# Reading a minibinder's interface with a Bacillales post-transcriptional regulator

The target is a post-transcriptional regulator from Bacillales, and the sequence used here may be just one domain of it. The binding site is mostly helical and mixes aromatic and aliphatic side chains with charged ones.

Target sequence: MAIEYEALFQKFLPALISKRNEFIMQGYKTVTVEDIWDVCVKKKWRKRNVQTLRPYEMVEDLFSLSTAQYMTYTQIKESKTSNWFSELNQDELQLLLHGNGSEEP

Starting minibinder, 93 residues: DEEAAEAAEAGEPENPEAKRALVARMTELIEAGQMDDATRYFTQNVSKVTRRELLRFLGEQLDAAFDAGDEKAVKVIVKILRIFRLYYKAKNQ

The predicted pose of the binder on its target:
């Protein structure tokens, strides 16, 4: 839940909100600004120095993000960690699997 | 067609007043919350500037707004850029 380049994320919120609304209108009702930002950082800019990009270039990359690119990224992420066990941290998961140690002994 | 595009740019004088007037009026309409009017005005007036000139100008305005920390200007310019992209996407279809 930490946002990479959080200061930049805040500055790009107007563009991220605009893109989120575009995706919502296309039927992607659960999309968030954080998801869109994550796709850009992890896919579009993964081999770029984000600090050297013009703000305009970043807005253009954000606006050019396709629903296919978004869906591919989220489907891969969700298939790895989509069940409710995947939403638990390691300590919570271990408690669920082993946390009834006082029940039997 | 790169040579044709370059010759067209070299052969036509740029009209700096047209791009400034377009963006100024769009800004007024957007700040008034009149997004449908802003879209209509854009469609009616965009032929006065080339796509490349307008995009370069909006990019420079966006960069300047970011440098100044002008969040209100960023919000307006982003909305103009969205209208710009929708217009040229529809024109290419």
């Amino acid at each position: 839940m930490a946002i990479e380049y959080e200061a930049l994320f805040q500055k790009f919120l107007p563009a991220l909100i605009s893109k989120r609304n575009e995706f919502i209108m296309q039927g992607y009702k659960t999309v968030t600004v954080e998801d869109i930002w994550d796709v850009c950082v992890k896919k579009k800019w993964r081999k770029r120095n984000v600090q050297t990009l013009r703000p305009y270039e970043m807005v253009e990359d954000l606006f050019s993000l396709s629903t296919a690119q978004y869906m591919t990224y989220t489907q891969i992420k969700e298939s790895k960690t989509s069940n409710w066990f995947s939403e638990l941290n390691q300590d919570e998961l271990q408690l669920l699997l082993h946390g009834n140690g006082s029940e039997e002994p | 067609d790169e040579e044709a595009a370059e010759a067209a740019e070299a052969g036509e004088p740029e009209n700096p007043e047209a791009k400034r007037a377009l963006v100024a009026r769009m800004t007024e309409l957007i700040e008034a919350g009149q997004m449908d009017d802003a879209t209509r005005y854009f469609t009616q007036n965009v032929s006065k500037v080339t796509r490349r000139e307008l995009l370069r100008f909006l990019g420079e305005q966006l960069d300047a707004a970011f440098d100044a920390g002008d969040e209100k200007a960023v919000k307006v310019i982003v909305k103009i850029l969205r209208i710009f992209r929708l217009y040229y996407k529809a024109k290419n279809q």

Every structure and every effect on binding described here is computed, not measured. Each round makes one or two substitutions in the template, meaning the best design so far, and ranks the variant against it. The binder meets the target through its helices 4 and 5.

## 1. What does Arg82 to Leu do?

In the starting design, Arg82 on binder helix 5 lies against the target's Ser18 and hydrogen-bonds to it. With leucine there, predicted affinity falls sharply, and the binder can no longer be placed with confidence. A short, nonpolar side chain may suit this partly polar spot poorly, though the missing hydrogen bond need not be the cause.

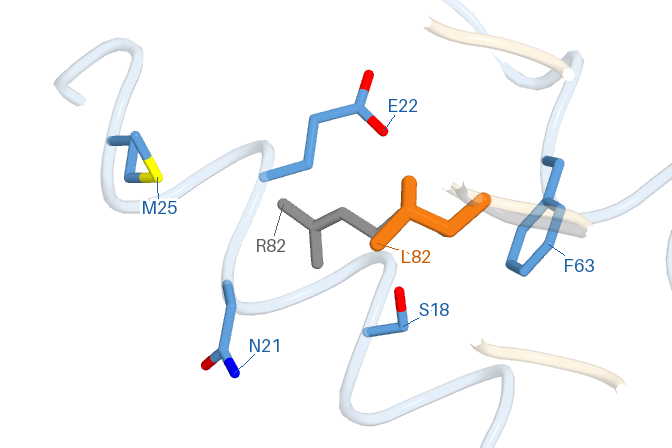
Arg82 to Leu laid onto the template's pose near target Ser18, Glu22 and Phe63, with the old side chain gray, the new one orange and target residues blue. Each close-up shows one of several predicted models, with close polar atoms joined by dashes; the text follows the consensus of the predictions, so the two can differ.

## 2. Does Gln44 to Glu matter?

Gln44 sits on binder helix 3 and has no stable contact with the target. The variant scores about level with the template and is not kept. Binder Val74 picks up a contact with target Pro14, but the glutamate stays out of the interface, which probably explains why its charge matters so little.

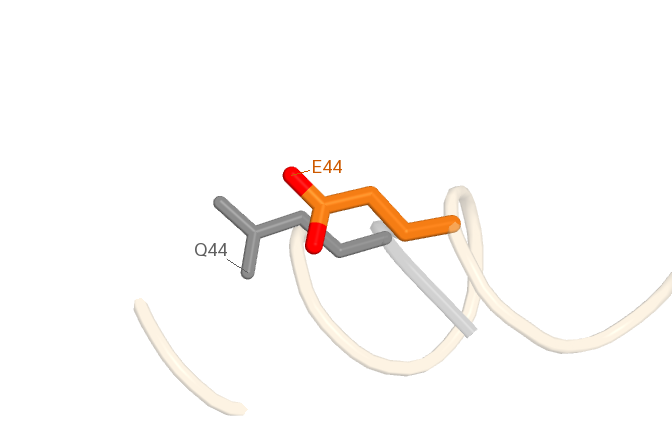
Gln44 to Glu, with no target residue near enough to draw.

## 3. How does Arg85 to Gly fare?

Arg85, on binder helix 5, forms a salt bridge with target Glu60, rests on target Phe63 and hydrogen-bonds to that residue's backbone. Glycine is strongly disfavored by the calculation, and no reliable binding arrangement emerges. It has no side chain to make these contacts, and its flexibility may also loosen the helix.

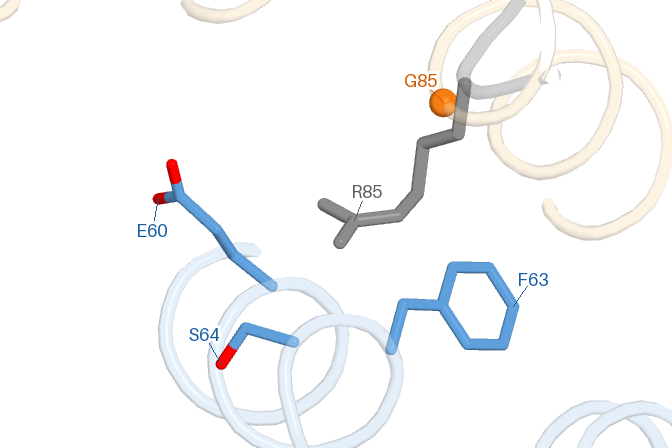
Arg85 to Gly beside target Glu60, Phe63 and Ser64.

## 4. What follows from Asp63 to Asn?

Asp63, on binder helix 4, forms a salt bridge with target Arg54 and a hydrogen bond to the backbone of target Tyr56. The variant is predicted to bind far worse, and its position on the target becomes uncertain. Asparagine has nearly the shape of aspartate but is neutral, which suggests that the negative charge is important here.

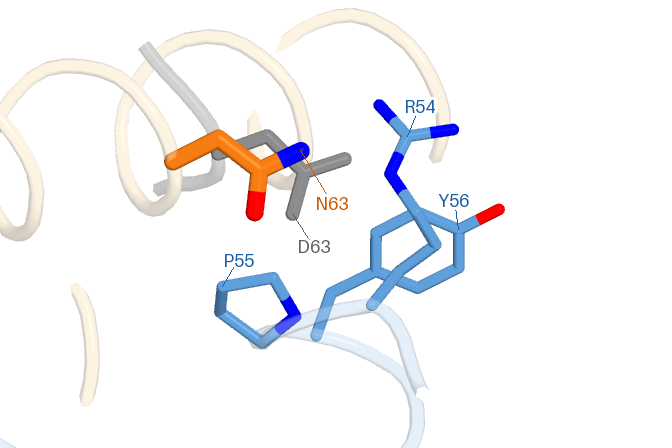
Asp63 to Asn beside target Arg54, Pro55 and Tyr56.

## 5. What happens with Arg85 to Glu?

This substitution reverses the charge of the binder residue that touches target Glu60 and Phe63. It scores below the template. Glu85 still leans on Phe63 but loses the salt bridge and the backbone hydrogen bond. The remaining packing may be why it costs less than glycine does.

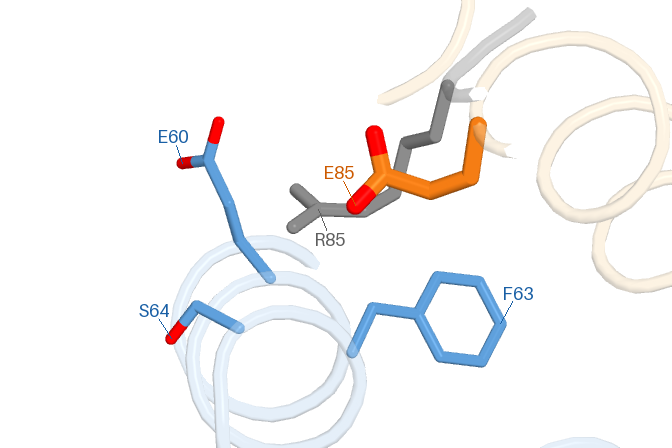
Arg85 to Glu with target Glu60, Phe63 and Ser64.

## 6. How do Leu62 to Tyr and Asp63 to Trp do together?

On binder helix 4, Leu62 touches target Tyr56 and Val59, while its neighbor Asp63 pairs with target Arg54. The double substitution scores far below the template and yields no trustworthy pose. Round 4 makes the loss of aspartate a likely cause, but this variant cannot separate the two changes.

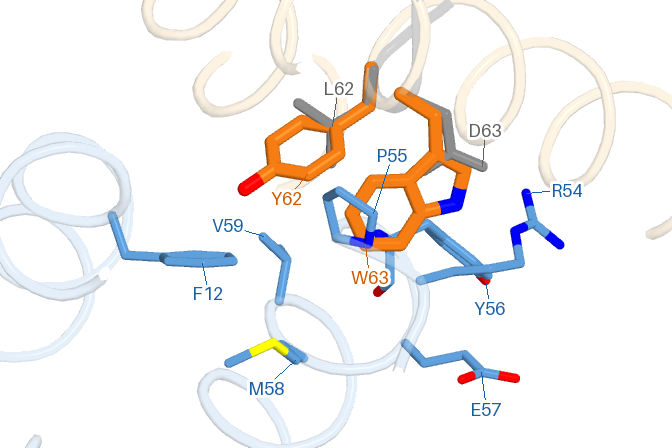
Leu62 to Tyr and Asp63 to Trp laid onto the template's pose, near target Phe12, Arg54, Tyr56 and Val59.

## 7. What about Phe66 to Ile with Arg82 to Tyr?

Phe66, on binder helix 4, nestles against target Lys11, Phe12 and Pro55, and binder Arg82 meets target Ser18. Predicted affinity drops steeply, leaving no dependable model of the complex. Isoleucine may fail to fill the ring's space, or tyrosine may fit poorly near Ser18, and the blame cannot be divided.

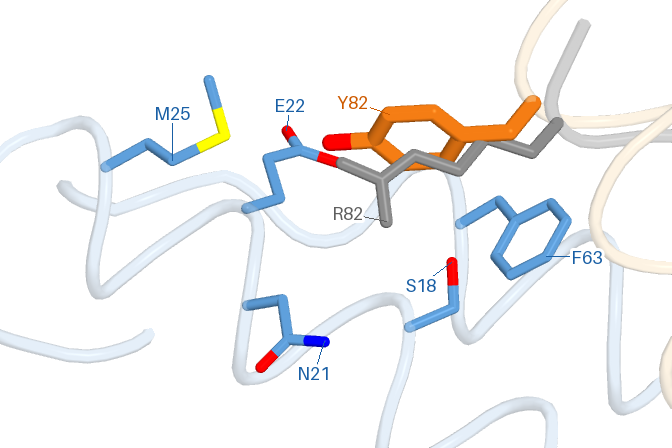
Arg82 to Tyr near target Ser18, Glu22 and Met25.

## 8. What does Leu62 to Tyr do alone?

Binder Leu62, which touches target Tyr56 and Val59, now changes while Asp63 stays. The calculation favors this variant, and it becomes the template. Tyr62 keeps both contacts and also reaches target Phe12 and Pro55, so the larger ring probably fills this hydrophobic patch more fully.

Elsewhere, binder Val74 gains contact with target Pro14, and binder Leu81 with target Phe63. The binder also gives up the Arg82 hydrogen bond to Ser18 and the Arg85 salt bridge to Glu60, so neither seems indispensable.

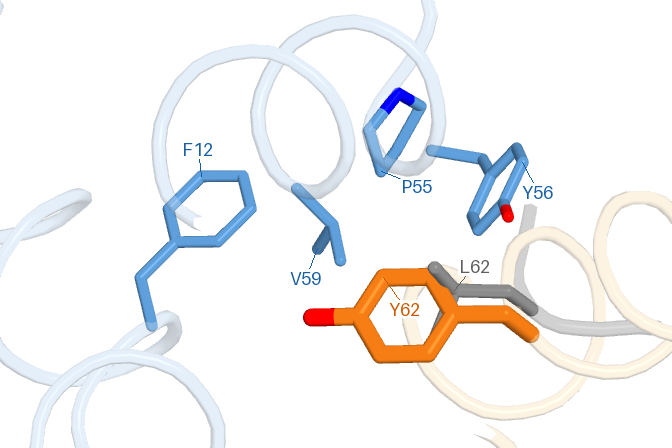
Leu62 to Tyr among target Phe12, Pro55, Tyr56 and Val59.

## 9. Does Asp1 to Ser make a difference?

Asp1 lies in a loop at the binder's N-terminus, without lasting contact with the target. Predicted affinity rises, and Ser1 joins the template. The serine makes no stable contact either, so the contacts do not explain the gain.

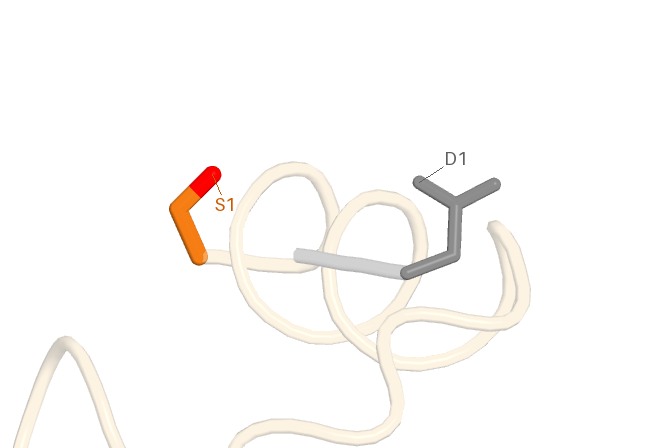
Asp1 to Ser, with the old binder laid onto the new pose and no target residue close enough to show.

## 10. What comes of Leu55 to Arg?

Leu55, on binder helix 4, rests against target Tyr56. The score hardly moves, and the template keeps leucine. Arg55 holds on to Tyr56 and adds a salt bridge with target Glu60, while binder Arg85 loses the bridge it makes with target Glu22 in the current template. The gain and loss may cancel.

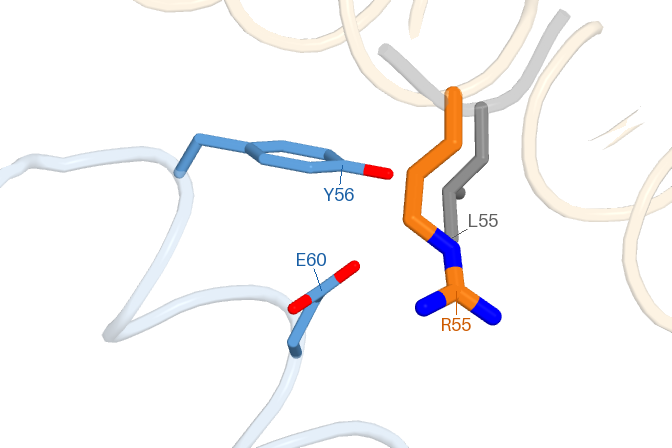
Leu55 to Arg beside target Tyr56 and Glu60.

## 11. How does Asp63 to Met with Arg85 to Trp compare?

Binder Asp63 holds target Arg54 and the Tyr56 backbone. Binder Arg85 touches target Phe63 and pairs with Glu22, close to the like charge of target Lys19. The variant is inferior by the score.

The binder shifts, with Met63 meeting target Lys11, Phe12 and Pro55, and Trp85 meeting Glu60, Phe63 and Ser64. Binder Arg51 and Arg56 find new polar partners, but Tyr62 loses target Pro55, Tyr56 and Val59. The new contacts apparently do not repay those lost, though neither substitution can be singled out.

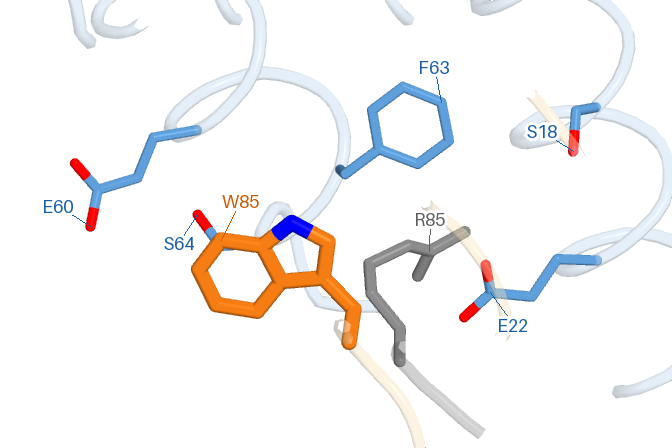
Arg85 to Trp near target Glu22, Glu60, Phe63 and Ser64.

## 12. What is the effect of Val76 to Ala?

Val76 is on binder helix 5 but does not consistently touch the target. Predicted binding is essentially unchanged, and the template stands. Alanine makes no stable contact either. The salt bridge from binder Arg85 to target Glu22 disappears, hinting that it contributes little.

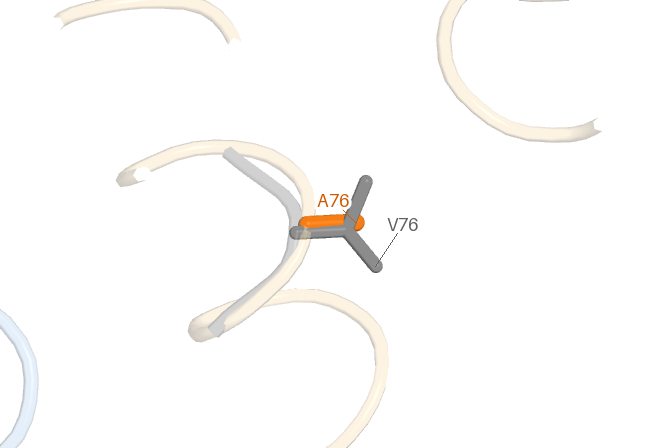
Val76 to Ala, with no target residue within drawing range.

## 13. Where does Leu81 to Phe with Arg85 to Lys rank?

Leu81, on binder helix 5, contacts target Tyr56 and Phe63, while binder Arg85 engages Phe63 and Glu22. The pair is predicted to bind worse. Phe81 adds target Val59 to its contacts, and Lys85 lies on Phe63 and bonds to its backbone but makes no bridge to Glu22. The contacts give no clear cause: the ring may be too bulky, or lysine may be a poor stand-in for arginine.

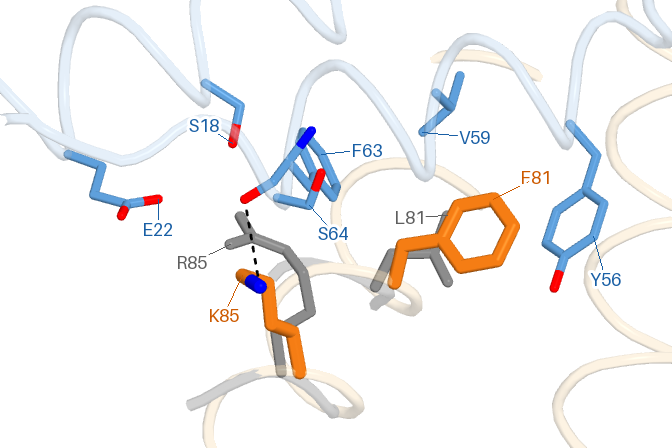
Leu81 to Phe and Arg85 to Lys near target Glu22, Tyr56, Val59 and Phe63.

## 14. Where does Leu55 to Arg with Leu81 to Ile rank?

Both binder leucines touch target Tyr56, and Leu81 also touches target Phe63. This variant scores above the template and replaces it, carrying both substitutions forward.

Ile81 keeps the same partners, while Arg55 only grazes target Tyr56 and Glu60. The backbone of binder Phe66 gains a hydrogen bond to target Lys11, and binder Arg85 leaves both Glu22 and the potentially repulsive Lys19. Since Arg55 alone is neutral in round 10, the gain probably depends on isoleucine, alone or with Arg55. Its branched shape may let the helices settle differently.

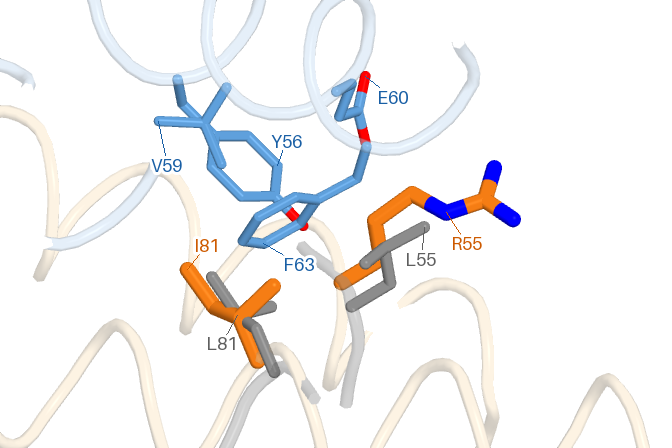
Leu55 to Arg and Leu81 to Ile with target Tyr56, Val59, Glu60 and Phe63.

## 15. What do Gly59 to Asn and Phe66 to Leu do?

On binder helix 4, Gly59 just brushes target Arg54 and Tyr56, while Phe66 sits among target Leu8, Lys11, Phe12 and Pro55. The calculation heavily disfavors the pair and finds no convincing placement. Asparagine could crowd a tight gap, and leucine could leave the aromatic site underfilled. Either or both may be responsible.

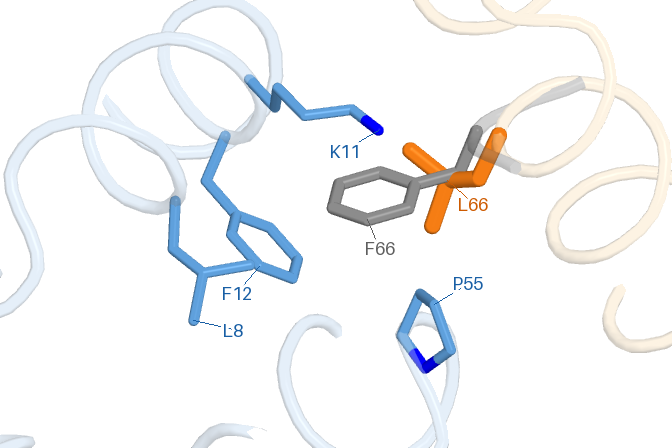
Phe66 to Leu laid onto the template's pose, among target Leu8, Lys11, Phe12 and Pro55.

## 16. How does Phe84 to Arg fare?

Phe84, on binder helix 5, has no persistent target contact. The variant roughly ties with the template and is set aside. Arg84 skims target Tyr56, and binder Arg85 regains its hydrogen bond to the target's Phe63 backbone. Position 84 seems too peripheral to matter much.

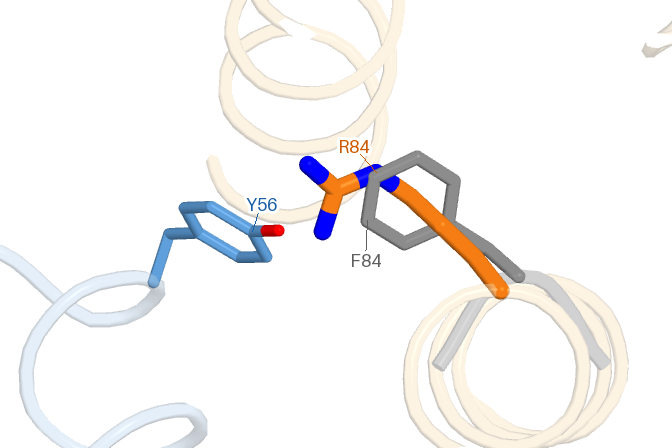
Phe84 to Arg near target Tyr56.

## 17. What happens with Asp63 to Phe?

Binder Asp63 still links target Arg54 and the backbone of Tyr56. Predicted affinity falls a long way, and the bound arrangement is left in doubt. Phenylalanine can make neither the salt bridge nor the hydrogen bond, which likely explains the loss and fits the other replacements here.

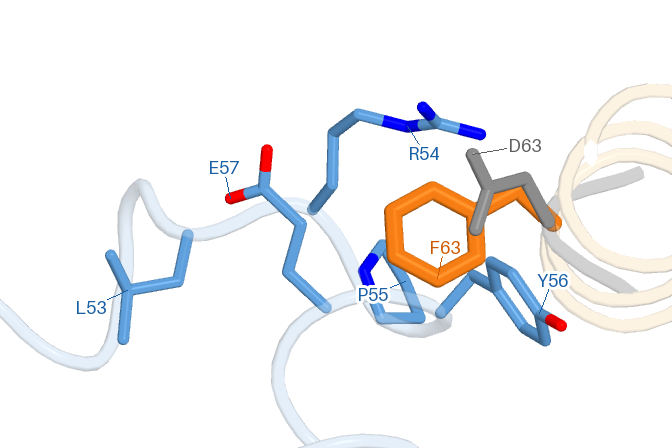
Asp63 to Phe laid onto the template's pose, near target Arg54, Pro55 and Tyr56.

## 18. Does Asp67 to Asn matter?

Asp67, one turn along binder helix 4 from Asp63, has only glancing contact with target Pro55. The variant scores about the same and is not adopted. Asn67 touches Pro55 just as lightly, and with no salt bridge to break, the charge here appears expendable.

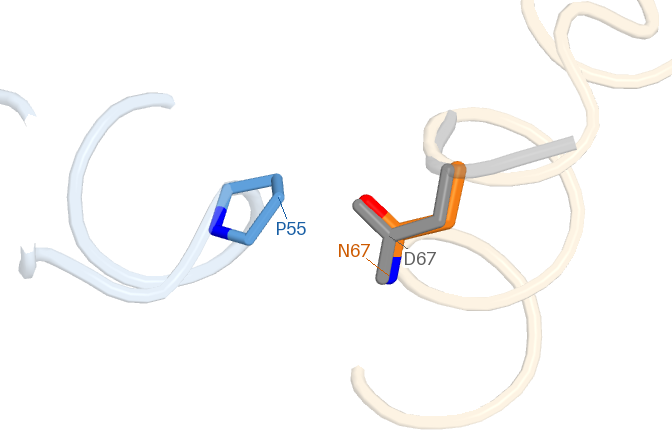
Asp67 to Asn beside target Pro55.

## The final design and what this target wants

The best design overall comes from round 14. It carries Asp1 to Ser, Leu55 to Arg, Leu62 to Tyr and Leu81 to Ile. It is predicted to bind far better than the start, and its interface is modelled with confidence.

Final sequence: SEEAAEAAEAGEPENPEAKRALVARMTELIEAGQMDDATRYFTQNVSKVTRRELRRFLGEQYDAAFDAGDEKAVKVIVKIIRIFRLYYKAKNQ

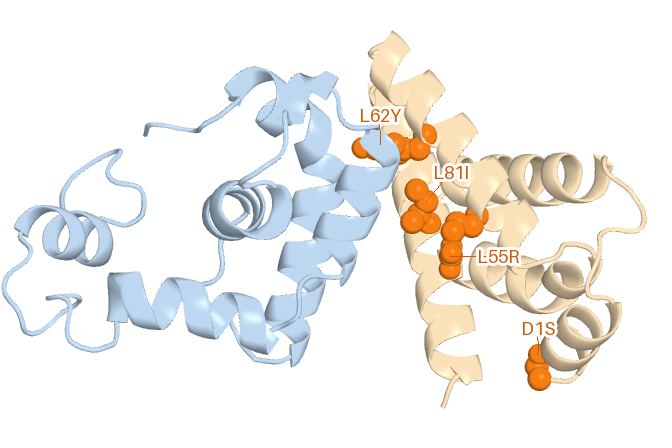
The whole final complex, with the target pale blue, the binder pale orange and side chains that differ from the start as orange spheres.

On binder helix 4, the predictions favor an acidic anchor flanked by aromatic rings. Asp63 pairs with target Arg54 and bonds to the Tyr56 backbone. Tyr62 covers target Phe12, Pro55, Tyr56 and Val59, and Phe66 extends that packing to Leu8 and Lys11.

On binder helix 5, they favor aliphatic packing and a long basic side chain. Val74, Lys75 and Val78 gather around target Pro14, and Ile81 meets target Tyr56 and Phe63. Arg85 rests on Phe63 and hydrogen-bonds to target Ser64, although its polar partners vary between designs.

The calculations argue against replacing binder Asp63, even with asparagine, and against glycine or glutamate at 85 or leucine at 82. Smaller residues at 66, asparagine at 59, phenylalanine at 81, tyrosine at 82 and lysine or tryptophan at 85 also deserve caution, though each is disfavored only as part of a pair. Binder positions 44, 67, 76 and 84 tolerate the substitutions tried, so the predictions leave room to vary them around the aromatic core and its aspartate.